Substitutions in a minibinder against a Methanoculleus plasmid stabilization protein

The target is a plasmid stabilization system protein from Methanoculleus. Its binding site spans helices and adjoining strands, and the starting binder is a 92-residue protein of three helices. All structures and shifts in binding described here are computational predictions, not experimental observations.

Target sequence: MYALIYSPGAQKDVAGLPRDMAVRIHTSLKKIKADLYNHVRKLEGSFAVPLYSYRIGQYRCILTIEDNKLVIFVVEIGYKNISRKY

Starting binder: MSPEERKRLKKELVKNAEELVKADKEFDDFMKKYAKIGIKNFSPEQKKEVNRLYDKENGVAFKILDLIIALKGDGDDGILPELIKLFKKLQQ

Folding the sequences together gives this model.
């Protein structure tokens, strides 16, 4: 089991989504845990920690990954254009 | 914080880690039970239940985050590695 922990910002993001979509995103993140790095794209840039992008339909999740994929911090969830910030 | 309060927060962290493992399993078991239907085709009753399980799991995860922030803010730089070891133990 991987722990999915949403940052305060990501919590606000999911509160703004339809509930069915929030559940779909949560379920999708739980499914990729065994093969995590094959499903995410590492973002280029000068970040304090490594960031990854994961796409679910028209949404993207920005992740950081701790200690051999045991804790996944969801940093940001947004509609398809959030990757431009990164 | 006092040593007593730090001990209490670490005890609460262990409690919530145990609850997260249980809530994660409940969510996963529900989704496995209805895997062939898919979320889009859930009945109103099934949608209500998955939403309840989702909120339960996230509620526990949010408490864990708050505890981590408080303990790291008190200078416990080893709290995240300790939590990861705890999750490994609980998954046996």
């Amino acid at each position: 089991m991987y722990a999915l922990i949403y940052s305060p910002g990501a919590q606000k993001d999911v509160a703004g989504l339809p509930r069915d979509m929030a559940v779909r995103i949560h379920t999708s993140l739980k499914k990729i845990k065994a093969d995590l790095y094959n499903h995410v794209r590492k973002l280029e840039g000068s970040f304090a920690v490594p960031l990854y992008s994961y796409r679910i339909g028209q949404y993207r999740c920005i992740l950081t990954i701790e200690d051999n994929k045991l804790v996944i911090f969801v940093v940001e969830i947004g509609y398809k254009n959030i990757s431009r910030k990164y | 914080m006092s040593p007593e309060e730090r001990k209490r927060l670490k005890k609460e962290l262990v409690k919530n880690a145990e609850e997260l493992v249980k809530a994660d399993k409940e969510f996963d078991d529900f989704m496995k039970k209805y895997a062939k239907i898919g979320i889009k085709n859930f009945s109103p009753e099934q949608k209500k239940e998955v939403n309840r399980l989702y909120d339960k799991e996230n509620g526990v995860a949010f408490k864990i985050l708050d505890l981590i922030i408080a303990l790291k803010g008190d200078g416990d730089d080893g709290i995240l590695p300790e939590l990861i070891k705890l999750f490994k133990k609980l998954q046996q």

The helical part of the site includes target Pro8, Gln11, Arg19, Val23, His26 and Lys30, while the strands contribute Ala3, Ile5, Val71 and Phe73. Every change is in the binder. Each variant is made from, and compared with, the template, meaning the best design up to that point.

The variant p.Asp28Glu + p.Glu57Gln + p.Phe87Leu is expected to be a weaker binder. In the template, Asp28 and Glu57 form salt bridges with target Lys30, Glu57 hydrogen-bonds to target His26, and Phe87 rests against target Ala3. The changes lengthen one acid, neutralize the other and remove a ring, but the variant cannot be placed reliably and their effects cannot be separated.

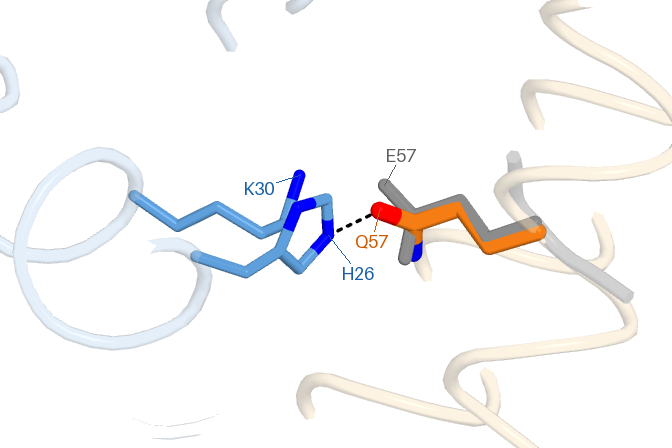
The p.Glu57Gln change near target His26 and Lys30, with the old side chain gray, the new one orange and target residues blue. The close-ups each come from a single predicted structure, whose polar contacts are dashed; the discussion ignores those that don't recur across predictions.

With p.Phe27Glu, a weaker binder is expected. Phe27, in the first helix, lies against target Val23, His26, Thr27 and Lys30. The new arrangement is uncertain, but glutamate probably loses more in nonpolar packing than it could gain from the nearby lysine.

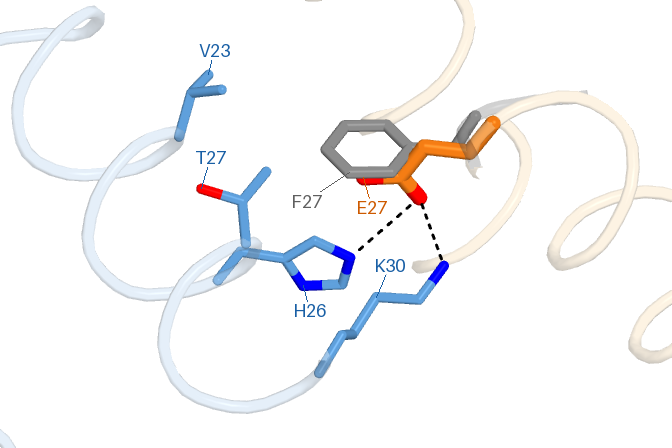
The p.Phe27Glu change with target Val23, His26, Thr27 and Lys30.

The pair p.Glu57Ser + p.Lys88Ile is expected to give a weaker binder. Serine is uncharged and probably too short to replace the links from Glu57 to target His26 and Lys30, while Lys88 normally touches target Leu70. No dependable complex emerges, and either change could be responsible.

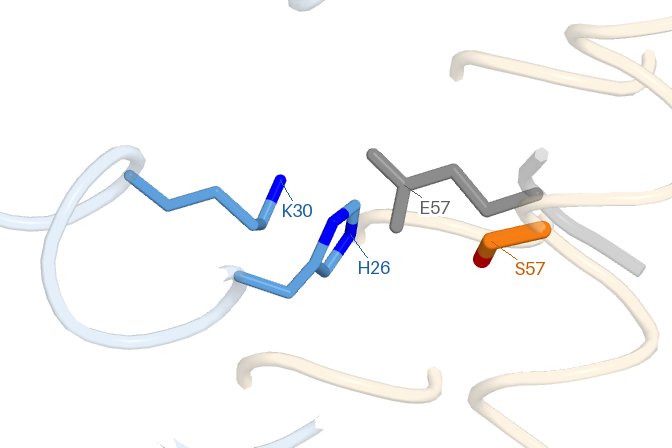
The p.Glu57Ser change beside target His26 and Lys30.

The p.Tyr54Phe variant is expected to be a stronger binder and becomes the template. This second-helix ring keeps its contacts with target Ala22, Val23 and His26 and now also reaches Val14 and Arg19. Removing the hydroxyl plausibly lets it settle into a largely nonpolar patch without burying a polar group.

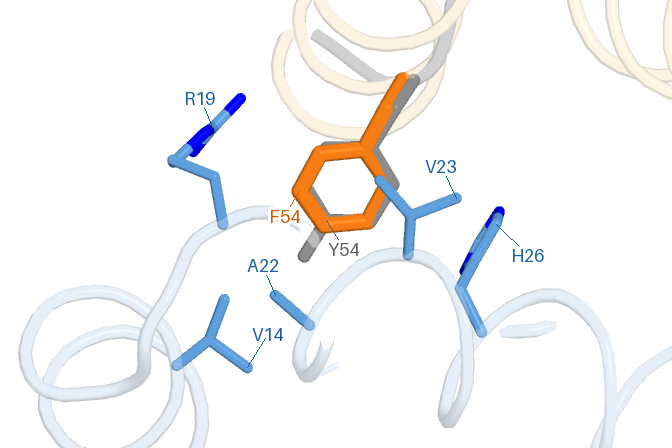
The p.Tyr54Phe change among target Val14, Arg19, Ala22, Val23 and His26.

Combining p.Phe62Lys + p.Gly75Val is expected to make a much stronger binder, and both changes are kept. Lys62 lies against target Gln11, as phenylalanine did, and loop residue Val75 only grazes target Pro8. Elsewhere, binder Ile79 gains contact with target Phe73, and binder Leu83 with target Ile5 and Val71, while some packing against target Met1, Val23 and Asp67 is lost. The benefit may come from seating the third helix against the hydrophobic strands, though neither change can be credited alone.

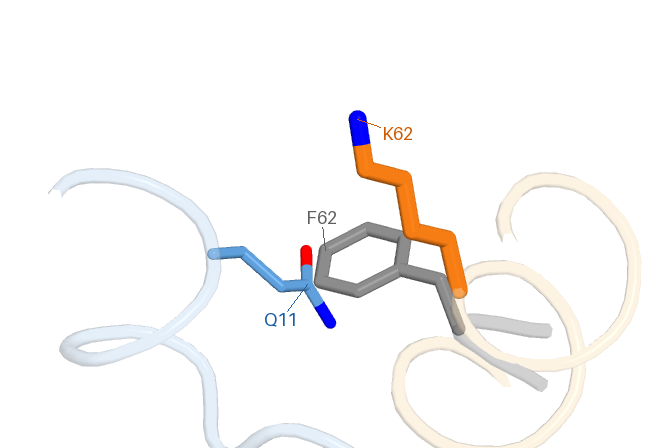
The p.Phe62Lys change next to target Gln11.

For p.Met31Phe + p.Leu65Ala + p.Val75Ala, the expectation is a much weaker binder. Template Leu65 sits against target Ile5 and Ser7, whereas Met31 and Val75 merely brush target Thr27 and Pro8, respectively. Trimming two aliphatic side chains may leave gaps and the added ring may crowd its neighbors, but the variant's binding geometry is unresolved.

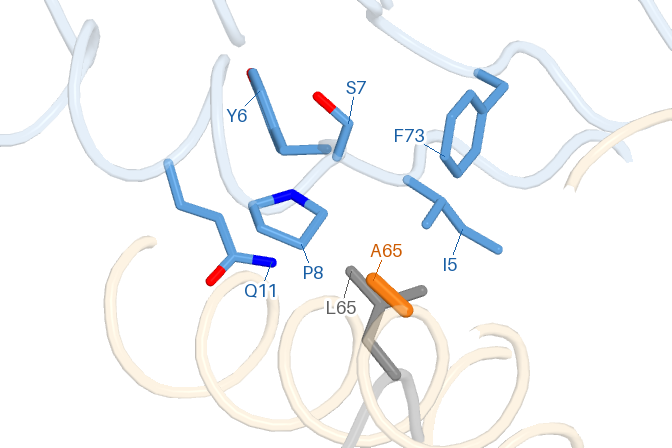
The p.Leu65Ala change near target Ile5, Ser7, Pro8 and Phe73.

The variant p.Lys40Glu + p.Phe87Trp is expected to be a much weaker binder. Loop position 40 has no persistent target contact with either charge. Trp87 still meets target Ala3, but binder Ile79 and Leu83 lose their hold on target Phe73, Ile5 and Val71. The larger ring may lever the third helix away, although a contribution from the charge reversal remains possible.

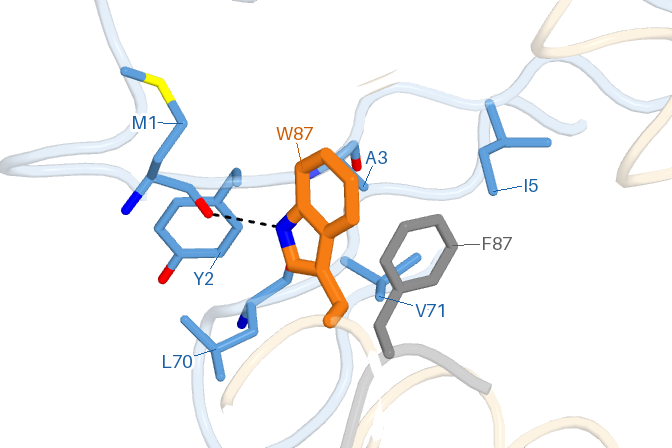
The p.Phe87Trp change with target Ala3, Ile5, Leu70 and Val71.

Introducing p.Lys62Phe + p.Gln91Glu is expected to yield a much weaker binder. It restores phenylalanine where Lys62 meets target Gln11, and adds a negative charge where Gln91 meets target Leu70. The result fits a preference for lysine at position 62, but with paired changes and no trustworthy complex, it does not establish one.

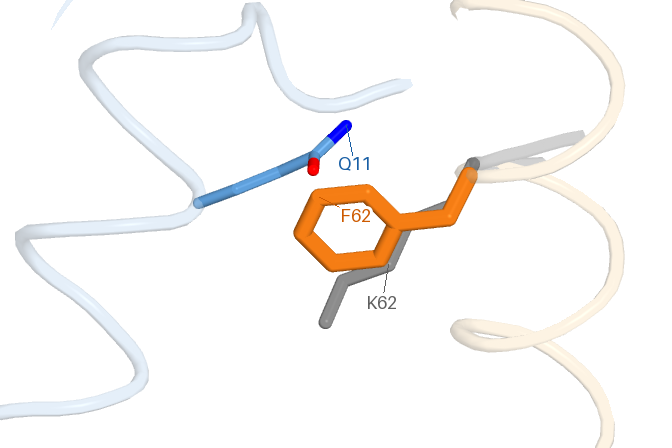
The p.Lys62Phe change near target Gln11, with the variant superimposed on the template's pose.

With p.Asn51Gln, the design is expected to be a weaker binder. Both amides lie against target Arg19 from the second helix, and they differ only by a methylene group. The contacts do not explain the loss.

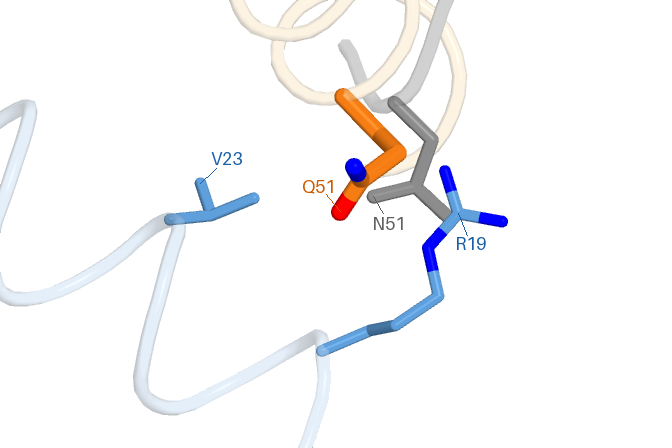
The p.Asn51Gln change beside target Arg19 and Val23.

From p.Leu20Trp + p.Asp24Ser + p.Leu65Val, a stronger binder is expected, and all three changes enter the template. Leu20 only skims target Ala3 and Ile5, whereas Trp20 spreads across target Tyr2, Ala3 and Leu4. Ser24 replaces a salt bridge to target Lys30 with a hydrogen bond, and position 65 shifts from target Ile5 and Ser7 to Pro8. Packing along the target helix bearing Val23 and Lys30 also rearranges. The broad indole is a plausible source of the gain, but it is not tested alone.

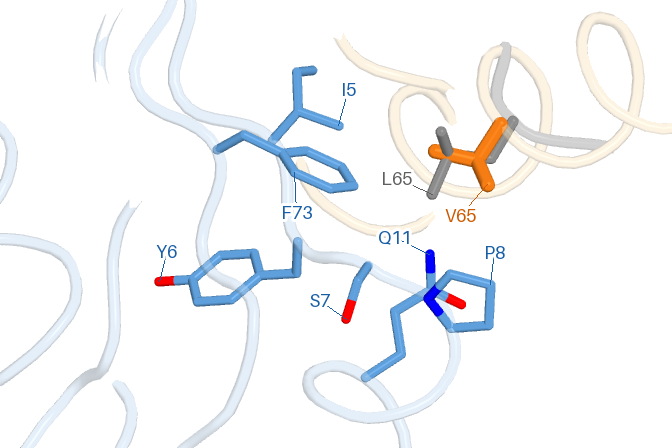
The p.Leu65Val change near target Ile5, Ser7, Pro8 and Phe73.

The p.Ile84Ala variant is expected to be a comparable binder, so the template stands. In the third helix, alanine keeps the contact with target Glu66 but not Val71, and binder Gln91 leaves target Leu70. These lost contacts appear to contribute little.

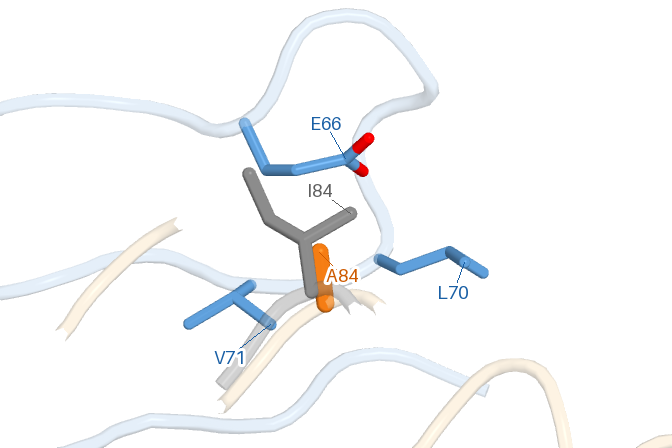
The p.Ile84Ala change with target Glu66, Leu70 and Val71.

Together, p.Val21Ile + p.Ile79Ala are expected to produce a weaker binder. Position 21 still touches target Met1, but Ala79 cannot reach target Pro8 and Phe73 as isoleucine does. Binder Asn51 also loses its packing against target Arg19, and binder Gln91 trades target Leu70 for a hydrogen bond to the Met1 backbone. Lost hydrophobic contact at position 79 seems the likeliest cause.

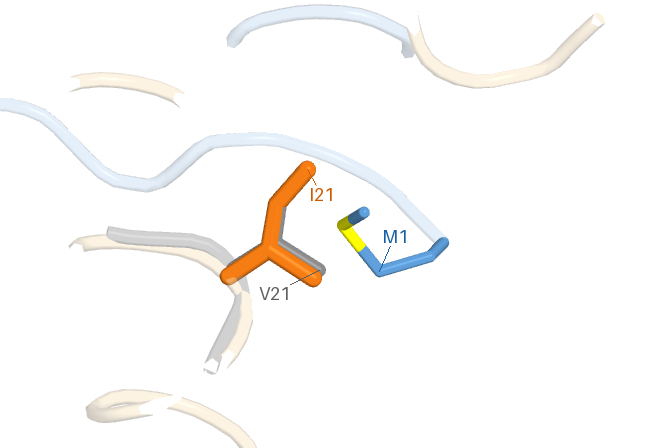
The p.Val21Ile change next to target Met1.

For p.Val21Ile + p.Ile84Ala, a binder of similar strength is expected, and neither change is kept. Ile21 has no lasting contact with target Met1, Ala84 again retains only target Glu66, and binder Met31 gains target Thr27. The tolerance of Ile21 here supports attributing the preceding loss to Ala79.

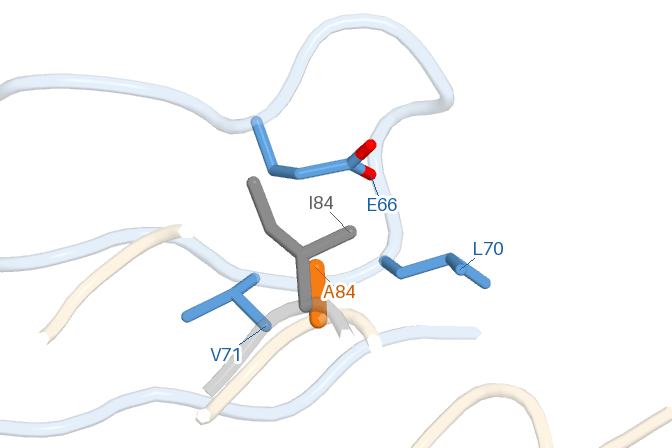
The p.Ile84Ala change in this pairing, with target Glu66, Leu70 and Val71.

The variant p.Pro81Lys + p.Ile84Ala is expected to be about as strong a binder as the template, which is retained. Neither proline nor lysine at third-helix position 81 engages the target consistently, which may explain the tolerance. Ala84 behaves as before, and binder Val50 regains contact with target Val23.

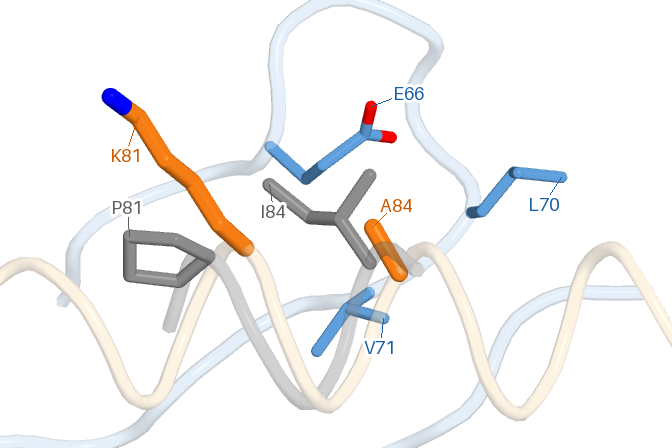
The p.Pro81Lys + p.Ile84Ala changes with target Glu66, Leu70 and Val71.

With p.Pro81Lys + p.Phe87Leu, a much weaker binder is expected. Lys81 stays clear of the target and Leu87 still meets target Ala3. However, binder Trp20, Val21 and Glu57 lose packing against target Leu4, Met1 and His26, respectively, while binder Gln91 picks up Met1. Since Lys81 is tolerated in the preceding variant, losing the ring at position 87 probably unsettles the wider interface.

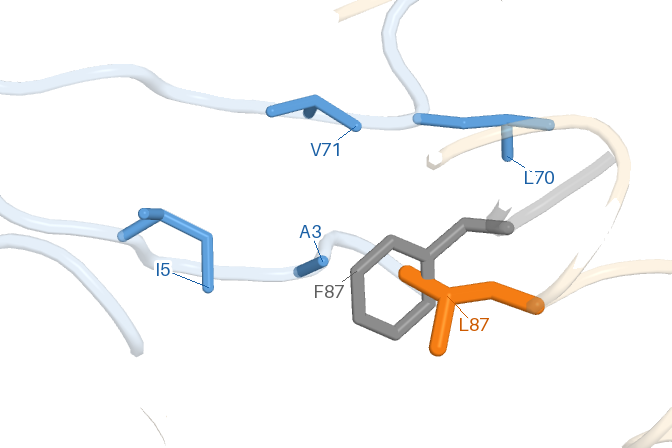
The p.Phe87Leu change among target Ala3, Ile5, Leu70 and Val71.

The change p.Phe54Lys is expected to make a much weaker binder. Template Phe54 nestles among target Val14, Ala22, Val23 and His26. The variant has no reliable placement, but a flexible, charged side chain presumably suits this mostly nonpolar patch poorly, consistent with the benefit of removing the tyrosine hydroxyl.

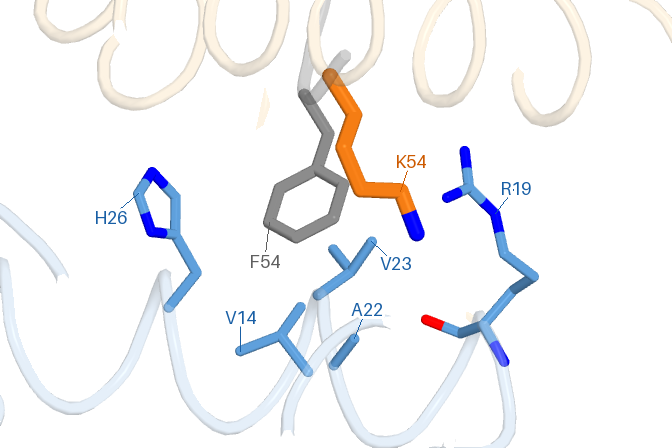
The p.Phe54Lys change, superimposed on the template's pose, with target Val14, Arg19, Ala22, Val23 and His26.

The best design overall carries p.Leu20Trp + p.Asp24Ser + p.Tyr54Phe + p.Phe62Lys + p.Leu65Val + p.Gly75Val. It is expected to be a much stronger binder than the starting design, and its interface is modelled with confidence.

Final binder: MSPEERKRLKKELVKNAEEWVKASKEFDDFMKKYAKIGIKNFSPEQKKEVNRLFDKENGVAKKIVDLIIALKGDVDDGILPELIKLFKKLQQ

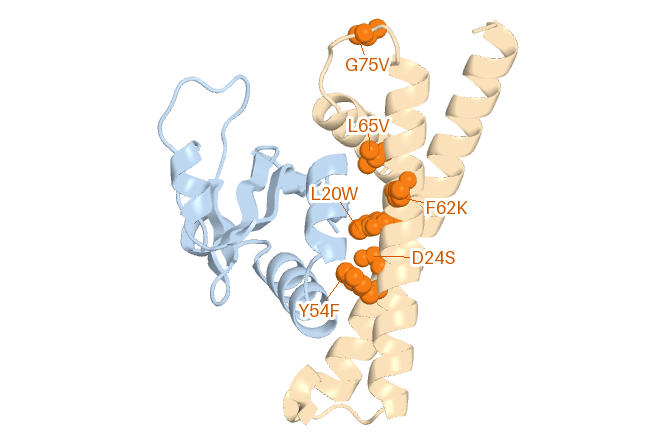
The final complex, with the target pale blue, the binder pale orange and side chains that differ from the start as orange spheres.

For this target, the predictions favor hydrophobic coverage of both helices and strands, bordered by polar contacts. On the helical side, they favor phenylalanine at binder positions 27 and 54, around target Val23 and His26. At the border, binder Asp28 and Glu57 pair with target Lys30, and binder Asn51 and Asp55 meet target Arg19, although none of these acids is tested alone. Over the strands, binder Trp20 and Phe87 cover target Ala3, while the aliphatic binder residues Ile79, Leu80 and Leu83 cover target Ile5, Val71 and Phe73. In the binder, Lys62 with Val75, and Trp20 with Ser24 and Val65, are favored as groups, and positions 21, 81 and 84 appear more forgiving.

The predictions disfavor glutamate at binder position 27, a hydroxyl or positive charge at 54, and a longer amide at 51. Less directly, because the evidence comes from combined changes, they argue against neutralizing Glu57, shrinking position 65 or 79 to alanine, and replacing Phe87 with either the smaller leucine or the bulkier tryptophan.